# Side-chain changes in a nanobody against a bacterial BFN domain-containing protein

The target was a bacterial BFN domain-containing protein: MIRSILFTLLLAGAGWSIALAEEASSKSSEPVKIADVKVRLSDHGPVVLLQAEGKAIPIFVDLTVALSIQGALNHEKLSRPLTHDLMHTILESYGGTVTQTIITLKDGTYYGALTVAVRGDTKVFDSRSSDSIALAIHFNAPIIVSRELLDSAGRTVEAPKREDL

The starting binder was a 123-residue nanobody (VHH): EVQLLESGGGEVQPGGSLRLSCAASGFTFSDSVMSWYRQAPGKQREWVSTISFDGRTLYAESVKGRFTISRDNAKNTLYLQMSSLRAEDTAVYYCAKQKGLTGDSRRPPEAYWGQGTLVTVKP

Here is the predicted structure of the unmutated complex.
């Protein structure tokens, strides 16, 4: 609504323009595809790192989901399925796929908007960011953040030592 | 009310061993992920080890191979077996339970903490 009003205004010639503000607002909502996901077991507990454009968004998660994400990243076949392994199997058995997840931050908590398609029917589910990330990895689906989120929560990635970050 | 009570600290010679205990109440211990942290004088509190509800364990690099975390769900008790102790292991050791199910967080999760138990490794 308010963003639409910004698109209808033109530059006034004073160097401040609503067109520039609207372009900045549009850039802040621009989707950015996460290029890499890493799991680290830091001094502060488990962390999922969403990496894009030389930045990493750290997400503090529970141990069980961190291990599940790491297993999915490594393509590990465990003797017993974890929850996300089971969900992957259930979805596939009904011809379902995960097509994307969009990660957002609200009041210090990360959320996942998980898009699932089953035989042409598409629905979006609310989830913990970590659950939707695990499923996206199983389905090789894009993990997406806004540019605003990457800019505000992303931390510049230094060239690491070979071993750890 | 969540309660965590550490015990088993004391003075020990280098190379010695201690076993720390943490008695837990006020929550379903068998469903919880439990951790040990430590704080040396003048330093920030640091993570030592974590154990999941199903017994999977993780260790800080500085203690790997020397410390063993374990749990006894029947007694609602968390343990830390420390061996090959060094002077740099001198610290107050804290039992910790992460608060609630707040979901995935921008910041390190808040925790319930015990009062701590002092471990002193003599020079």
């Amino acid at each position: 609504m308010i963003r639409s009003i910004l698109f209808t205004l033109l530059l006034a010639g004073a160097g401040w323009s609503i067109a520039l503000a609207e372009e900045a607002s549009s850039k802040s909502s621009e989707p950015v595809k996460i290029a890499d996901v890493k799991v680290r077991l830091s001094d502060h507990g488990p962390v999922v790192l969403l990496q894009a454009e030389g930045k990493a968004i750290p997400i503090f998660v529970d141990l069980t989901v961190a291990l599940s994400i790491q297993g999915a990243l490594n393509h590990e076949k465990l003797s017993r399925p974890l929850t996300h392994d089971l969900m992957h199997t259930i979805l596939e058995s009904y011809g379902g796929t995960v097509t994307q997840t969009i990660i957002t931050l609200k009041d210090g908590t990360y959320y996942g908007a998980l898009t699932v398609a089953v035989r042409g029917d598409t629905k979006v589910f609310d989830s913990r960011s970590s659950d939707s990330i695990a499923l996206a990895i199983h389905f090789n689906a894009p993990i997406i953040v806004s540019r605003e989120l990457l800019d505000s929560a992303g931390r510049t990635v230094e060239a690491p030592k070979r071993e750890d970050l | 009310e969540v309660q965590l009570l550490e015990s088993g600290g004391g003075e020990v010679q280098p190379g010695g061993s201690l076993r720390l205990s943490c008695a837990a109440s006020g929550f379903t211990f068998s469903d919880s992920v439990m951790s040990w942290y430590r704080q040396a004088p003048g330093k920030q509190r640091e993570w030592v080890s974590t154990i999941s509800f199903d017994g999977r364990t993780l260790y800080a690099e500085s203690v790997k191979g020397r410390f063993t975390i374990s749990r006894d769900n029947a007694k609602n008790t968390l343990y830390l077996q420390m061996s090959s102790l060094r002077a740099e292991d001198t610290a107050v050791y804290y039992c910790a339970k992460q608060k609630g199910l707040t979901g995935d967080s921008r910041r390190p999760p808040e925790a319930y903490w015990g009062q701590g138990t002092l471990v002193t490794v003599k020079p």

The site on the target comprised strand residues L41, P58 to V61, L105, T109, Y110 and R128; helix residues L63, T64, L67, S129 and S130; and loop residues S42 to G45, D62, L78, L82 and G108. Numbering runs sequentially along each chain and follows no antibody scheme. All structures and binding outcomes here were predicted from modeled complexes, not measured.

1. The first mutant, D104H/R107W, was predicted to reduce binding relative to the start. Both changes lay in the binder's CDR3 loop and replaced a charged side chain with an aromatic ring. Neither design could be placed reliably on the target, so contacts could not explain the result, and the start remained the running best.

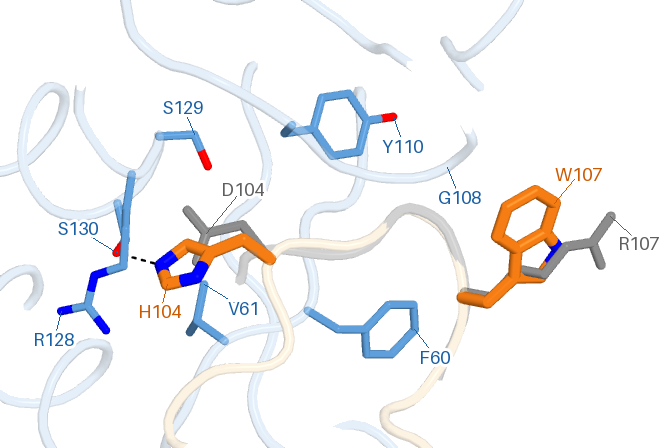
D104H/R107W near target F60, Y110, S129 and S130, with old side chains in gray, new ones in orange and target residues in blue. These views use one predicted model apiece and draw its polar contacts as dashes; the discussion ignores those that don't recur across predictions.

2. In summary, D104K was a predicted setback. It reversed the charge at this CDR3 position and lengthened the side chain. Again there was no dependable pose to inspect, although the result suggested that aspartate's charge or compact size mattered.

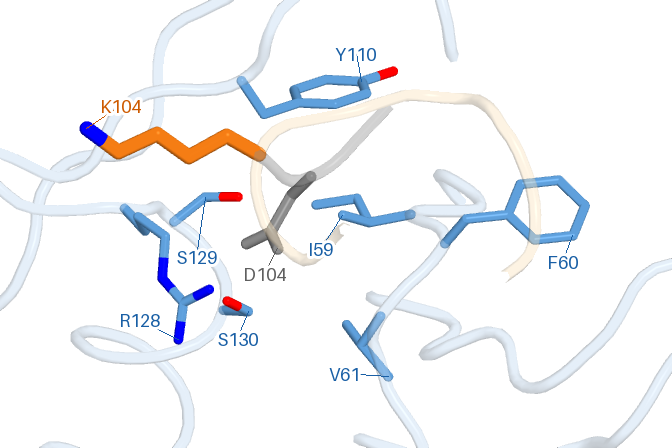
D104K beside target I59, V61, R128, S129 and S130.

3. For the R106W mutant, the modeled interface bound about as well as the start's. Exchanging a flexible, positive CDR3 side chain for a broad aromatic one left the binder's placement uncertain, with no contacts to compare. The start was kept.

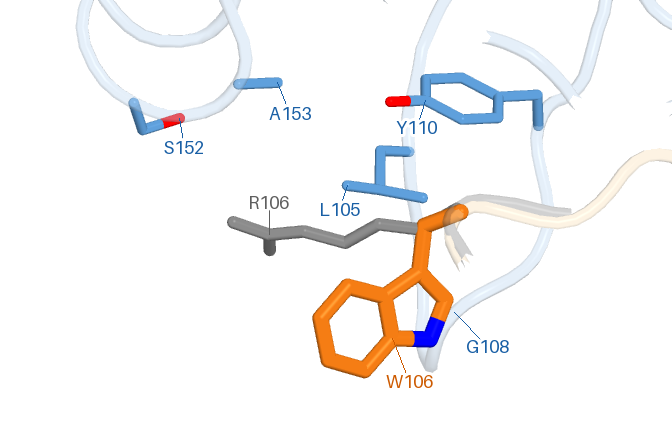
R106W beside target L105, G108 and Y110.

4. A111F was likely a large improvement in predicted binding, and it became the running best. The binder now took up a well-defined pose, in which F111 of CDR3 only grazed target H44 and G45. Such light contact hardly accounted for the gain. One possibility was that the ring, much larger than alanine's methyl group, steadied CDR3 in a shape that suited the target.

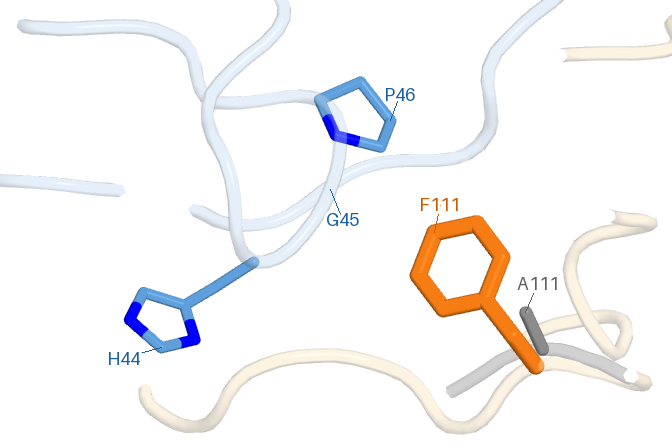
A111F near target H44, G45 and P46, with the old binder laid onto the new pose.

5. For predicted binding, D104L was highly detrimental. In the running best, binder D104 lay against target I59, V61 and S130, and hydrogen-bonded to both the backbone and side chains of target S129 and S130. Its own backbone paired with that of target Y110. With leucine, the defined pose disappeared. Serine hydroxyls and backbone amides are natural partners for a carboxylate, and leucine's side chain cannot accept their hydrogen bonds. A need for a compact acceptor would also fit the earlier histidine and lysine results.

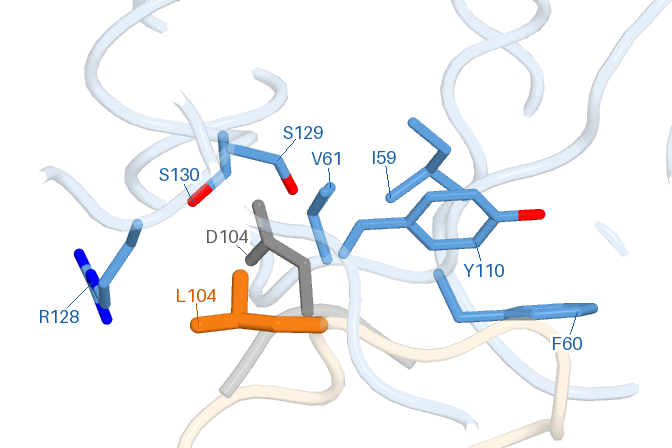
D104L among target I59, V61, Y110, S129 and S130.

6. Next came R56D/D104L, and the predicted call was greatly reduced binding. Binder R56, in CDR2, had only brushed target L67, E76, L78 and L82, whereas D104 had held the target serines. The mutant had no reliable pose. Because D104L alone had done similar damage, the effect of reversing the charge at position 56 remained unknown.

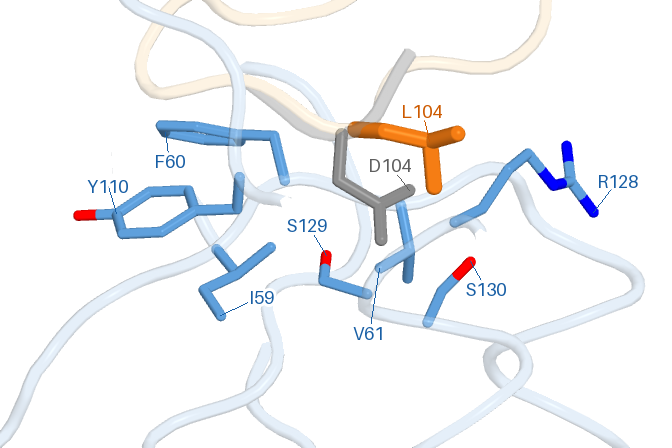
The D104L change of the pair, near target I59, Y110, S129 and S130.

7. The computed verdict on Q98I was a neutral change. Binder Q98, in CDR3, had made glancing contact with target P46 and D62, while isoleucine settled against P46. A branched hydrocarbon is a reasonable partner for a proline ring, but the closer contact brought no evident benefit. The A111F design stayed the running best.

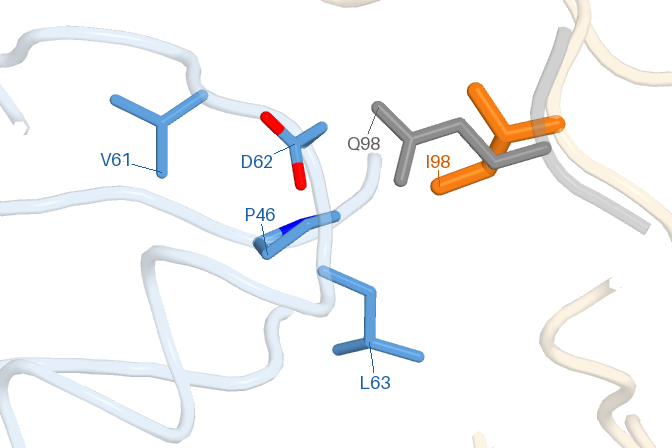
Q98I beside target P46 and D62.

8. For the P108Y mutant, the interface was predicted to bind worse. Tyrosine rested against target H44 and F60, just as the CDR3 proline had. Elsewhere, however, binder framework residue Y37 lost its packing against target D43, and binder W47 lost its backbone hydrogen bond to the same residue. The larger ring, or the loss of proline's rigidity, may have shifted how the binder sat.

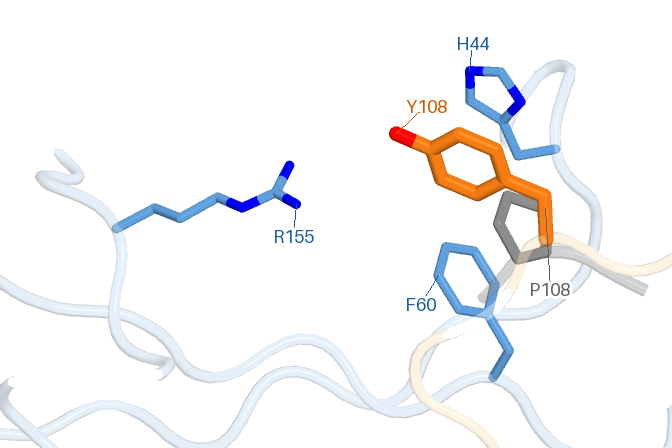
P108Y near target H44, F60 and R155.

9. F111H was likely a setback for modeled binding. Histidine packed against target H44, which phenylalanine had only skimmed along with G45, yet the backbone hydrogen bond from binder W47 to target D43 was lost. Since phenylalanine outperformed both alanine and histidine, a large nonpolar ring seemed to matter more here than close contact with H44.

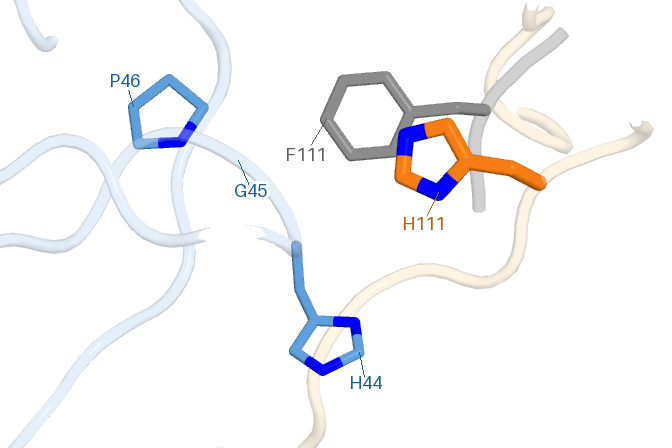
F111H beside target H44, G45 and P46.

10. For binding to the target, V33D/L58Y was computed to be beneficial, and both changes joined A111F in the running best. Binder position 33, in CDR1, lay against target L63 before and after, and position 58, in CDR2, likewise kept target L41 and L67. Tyrosine may have covered those leucines more fully, while the contacts offered no clear reason to prefer aspartate beside L63. Neither change was tested alone, so the credit belonged to the pair.

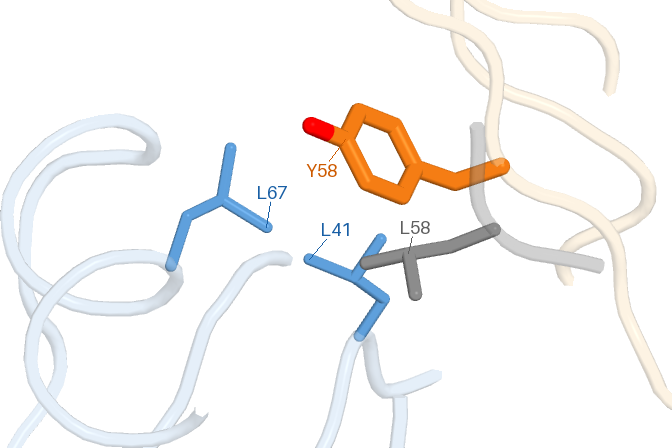
The L58Y change of the pair, beside target L41 and L67.

11. When T102F was examined, the prediction was sharply reduced binding. Binder T102, in CDR3, had packed against target F60 and V61 and hydrogen-bonded to target D62 through both backbone and side chain. Phenylalanine kept the packing but lost the bonds, which suggested that a small hydroxyl-bearing residue suited this acidic spot. Binder Y58 and L101 also came away from target L41 and D62, respectively. New packing of binder T50 on target L63 and binder D104 on target V61 did not compensate.

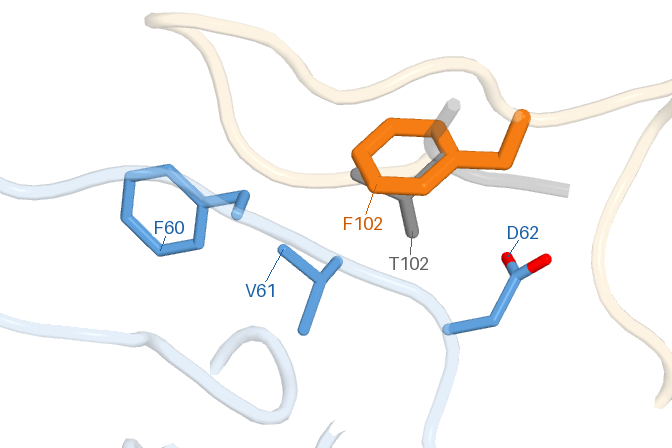
T102F beside target F60, V61 and D62.

12. T102F/R106D amounted to a large predicted setback. Binder F102 barely reached target D62 and made none of threonine's hydrogen bonds. Further along CDR3, D106 preserved arginine's packing against target L105, G108 and Y110 and its backbone bond to G108. The surrounding contacts shifted as they had with T102F alone, and binder W47 also lost its bond to target D43. T102F could have accounted for the outcome, leaving the role of R106D unresolved.

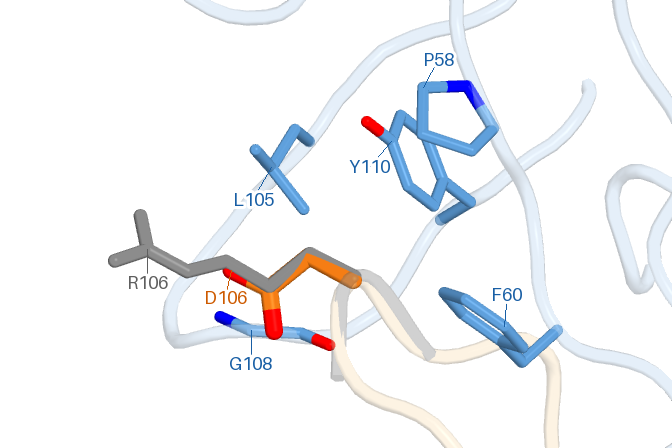
The R106D change of the pair, near target L105, G108 and Y110.

13. For the S52W mutant, the modeled interface bound far worse. The small CDR2 serine had lightly touched target L63, whereas tryptophan leaned on target T64. Binder T50 gained contact with L63, but binder Y37 and W47 lost their hold on target D43, and binder Y58 left target L41. The bulky ring probably pushed the binder away from these other partners.

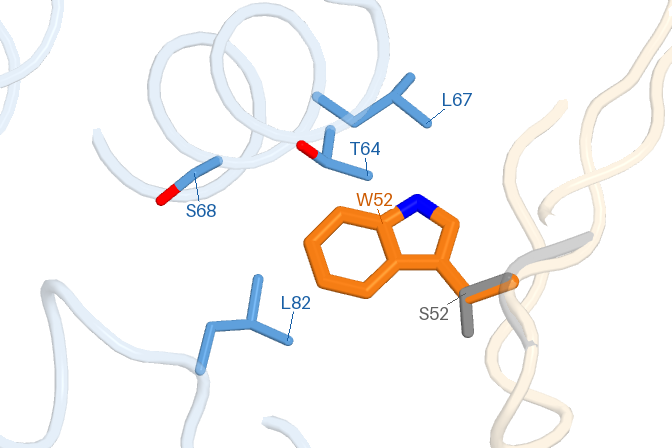
S52W near target T64, L67, S68 and L82, with the old binder laid onto the new pose.

14. R106G was likely a step backward in computed binding. Glycine retained the backbone hydrogen bond with target G108 but gave up the packing against target L105, G108 and Y110. Added contacts of binder T50 with target L63 and binder F111 with target G45 did not make up the difference. Arginine's long side chain may have usefully covered this largely nonpolar patch, and glycine may also have loosened the loop.

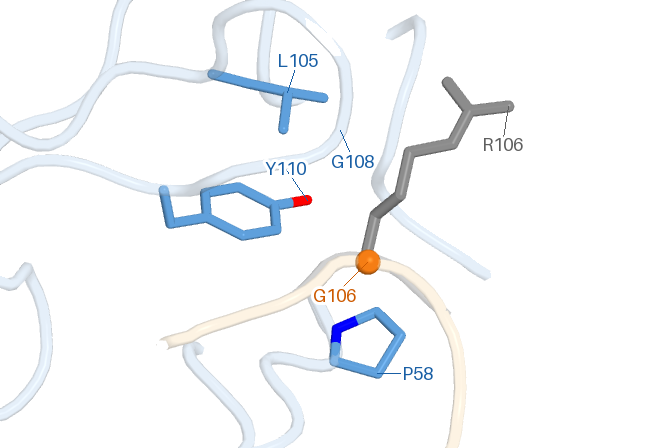
R106G beside target P58, L105, G108 and Y110.

15. For expected binding, L101Y/P108A was detrimental. In CDR3, L101 had rested on target D62, but tyrosine found no lasting partner, and alanine at 108 kept target F60 while losing H44. Hydrogen bonds from binder W47 to target D43 and binder T102 to target D62 disappeared, as did binder Y58's contact with target L41, though binder T50 gained target L63. Either change could have unsettled the loop.

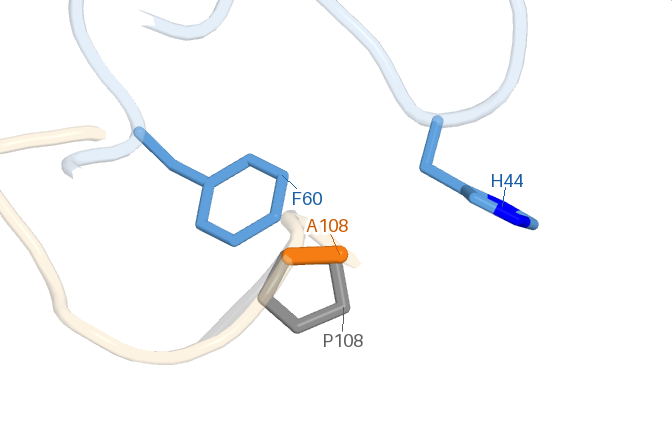
The P108A change of the pair, beside target H44 and F60.

16. For Q98V, the predicted call was enhanced binding, and the change was carried into the running best. Glutamine had grazed target P46 and D62, while valine made no persistent target contact, so the contacts did not explain the gain. A compact branched residue may have supported the base of CDR3. The similar isoleucine had been neutral, but it is larger and was tested before V33D/L58Y was added.

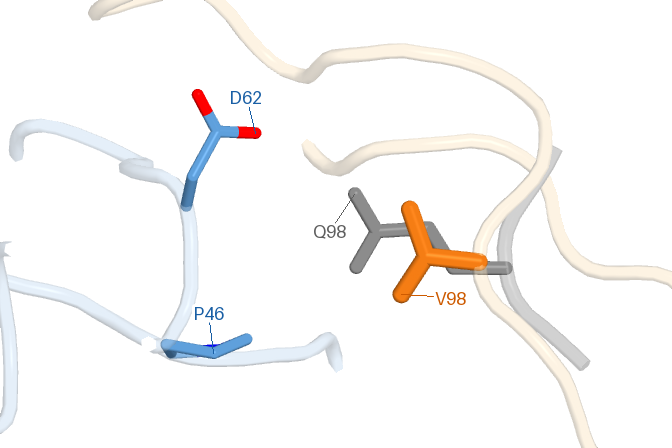
Q98V near target P46 and D62.

17. For the P109L mutant, the interface was computed to bind far worse. Leucine kept this CDR3 proline's contact with target F60, and added packing against target G45 and a backbone hydrogen bond with target H44. Meanwhile, binder D33 lost target L63, and binder Y37 and W47 lost target D43. Replacing proline frees a backbone amide and relaxes the chain, so the local gains may have come at the expense of the wider fit.

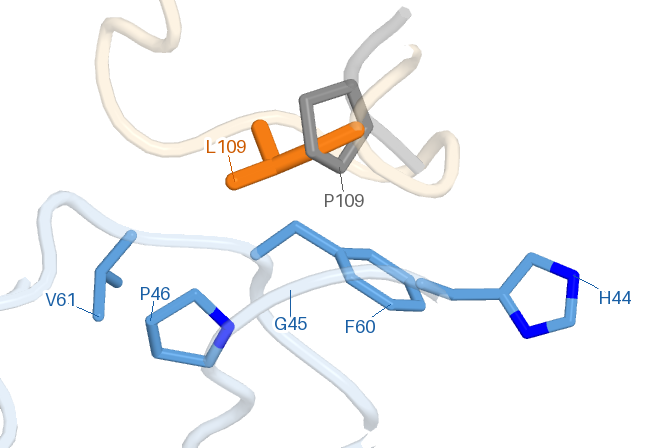
P109L near target H44, G45 and F60.

18. D33M/T102M was likely a major setback for predicted binding. Binder M33 still lay against target L63, but M102 kept only target V61, losing threonine's packing against F60 and D62 and its hydrogen bonds to D62. New contacts of binder Y58 with target L63 and binder P109 with target H44 did not rescue it. The resemblance to T102F pointed toward position 102, although neither methionine was tested alone.

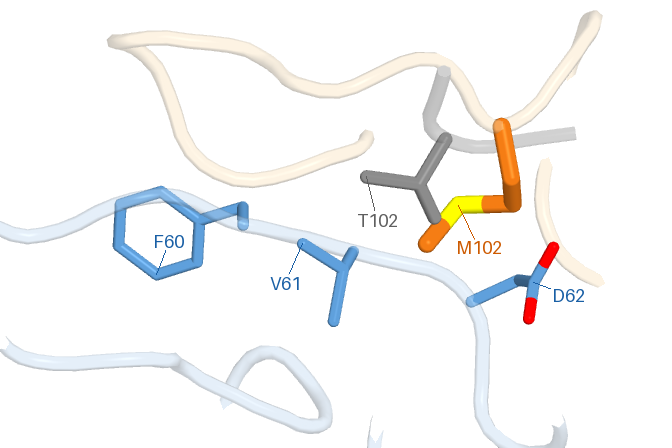
The T102M change of the pair, beside target F60, V61 and D62.

The best design overall was V33D/L58Y/Q98V/A111F, which had a confidently modeled interface and was predicted to bind far better than the start: EVQLLESGGGEVQPGGSLRLSCAASGFTFSDSDMSWYRQAPGKQREWVSTISFDGRTYYAESVKGRFTISRDNAKNTLYLQMSSLRAEDTAVYYCAKVKGLTGDSRRPPEFYWGQGTLVTVKP

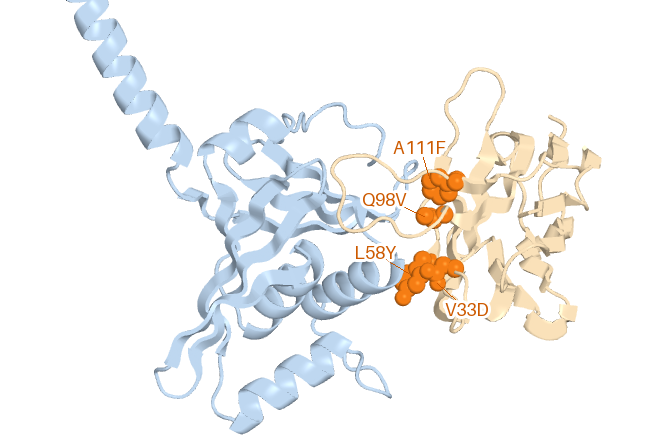
The final complex, with the target in pale blue, the binder in pale orange and the side chains of V33D/L58Y/Q98V/A111F as orange spheres.

The predictions favored a binder whose CDR3 carried the interface through small polar side chains: aspartate at 104 for target S129 and S130, and threonine at 102 for target D62. Around them, the binder backbone from 104 to 106 hydrogen-bonded to that of target F60, G108 and Y110. Position 106 did better with arginine covering target L105 and Y110 than with glycine, and prolines were preferred at binder 108 and 109, against target F60. Phenylalanine suited binder 111, beside target H44, and valine suited 98, perhaps both by shaping the loop.

Outside CDR3, the predictions favored binder D33 and Y58 as a pair against target L63, L41 and L67, with framework Y37 and W47 engaging target L41 to D43. They argued against replacing the binder's D104 or those prolines, putting large hydrophobic residues at 52 or 102, and accepting a new local contact at the cost of the framework's hold on target D43.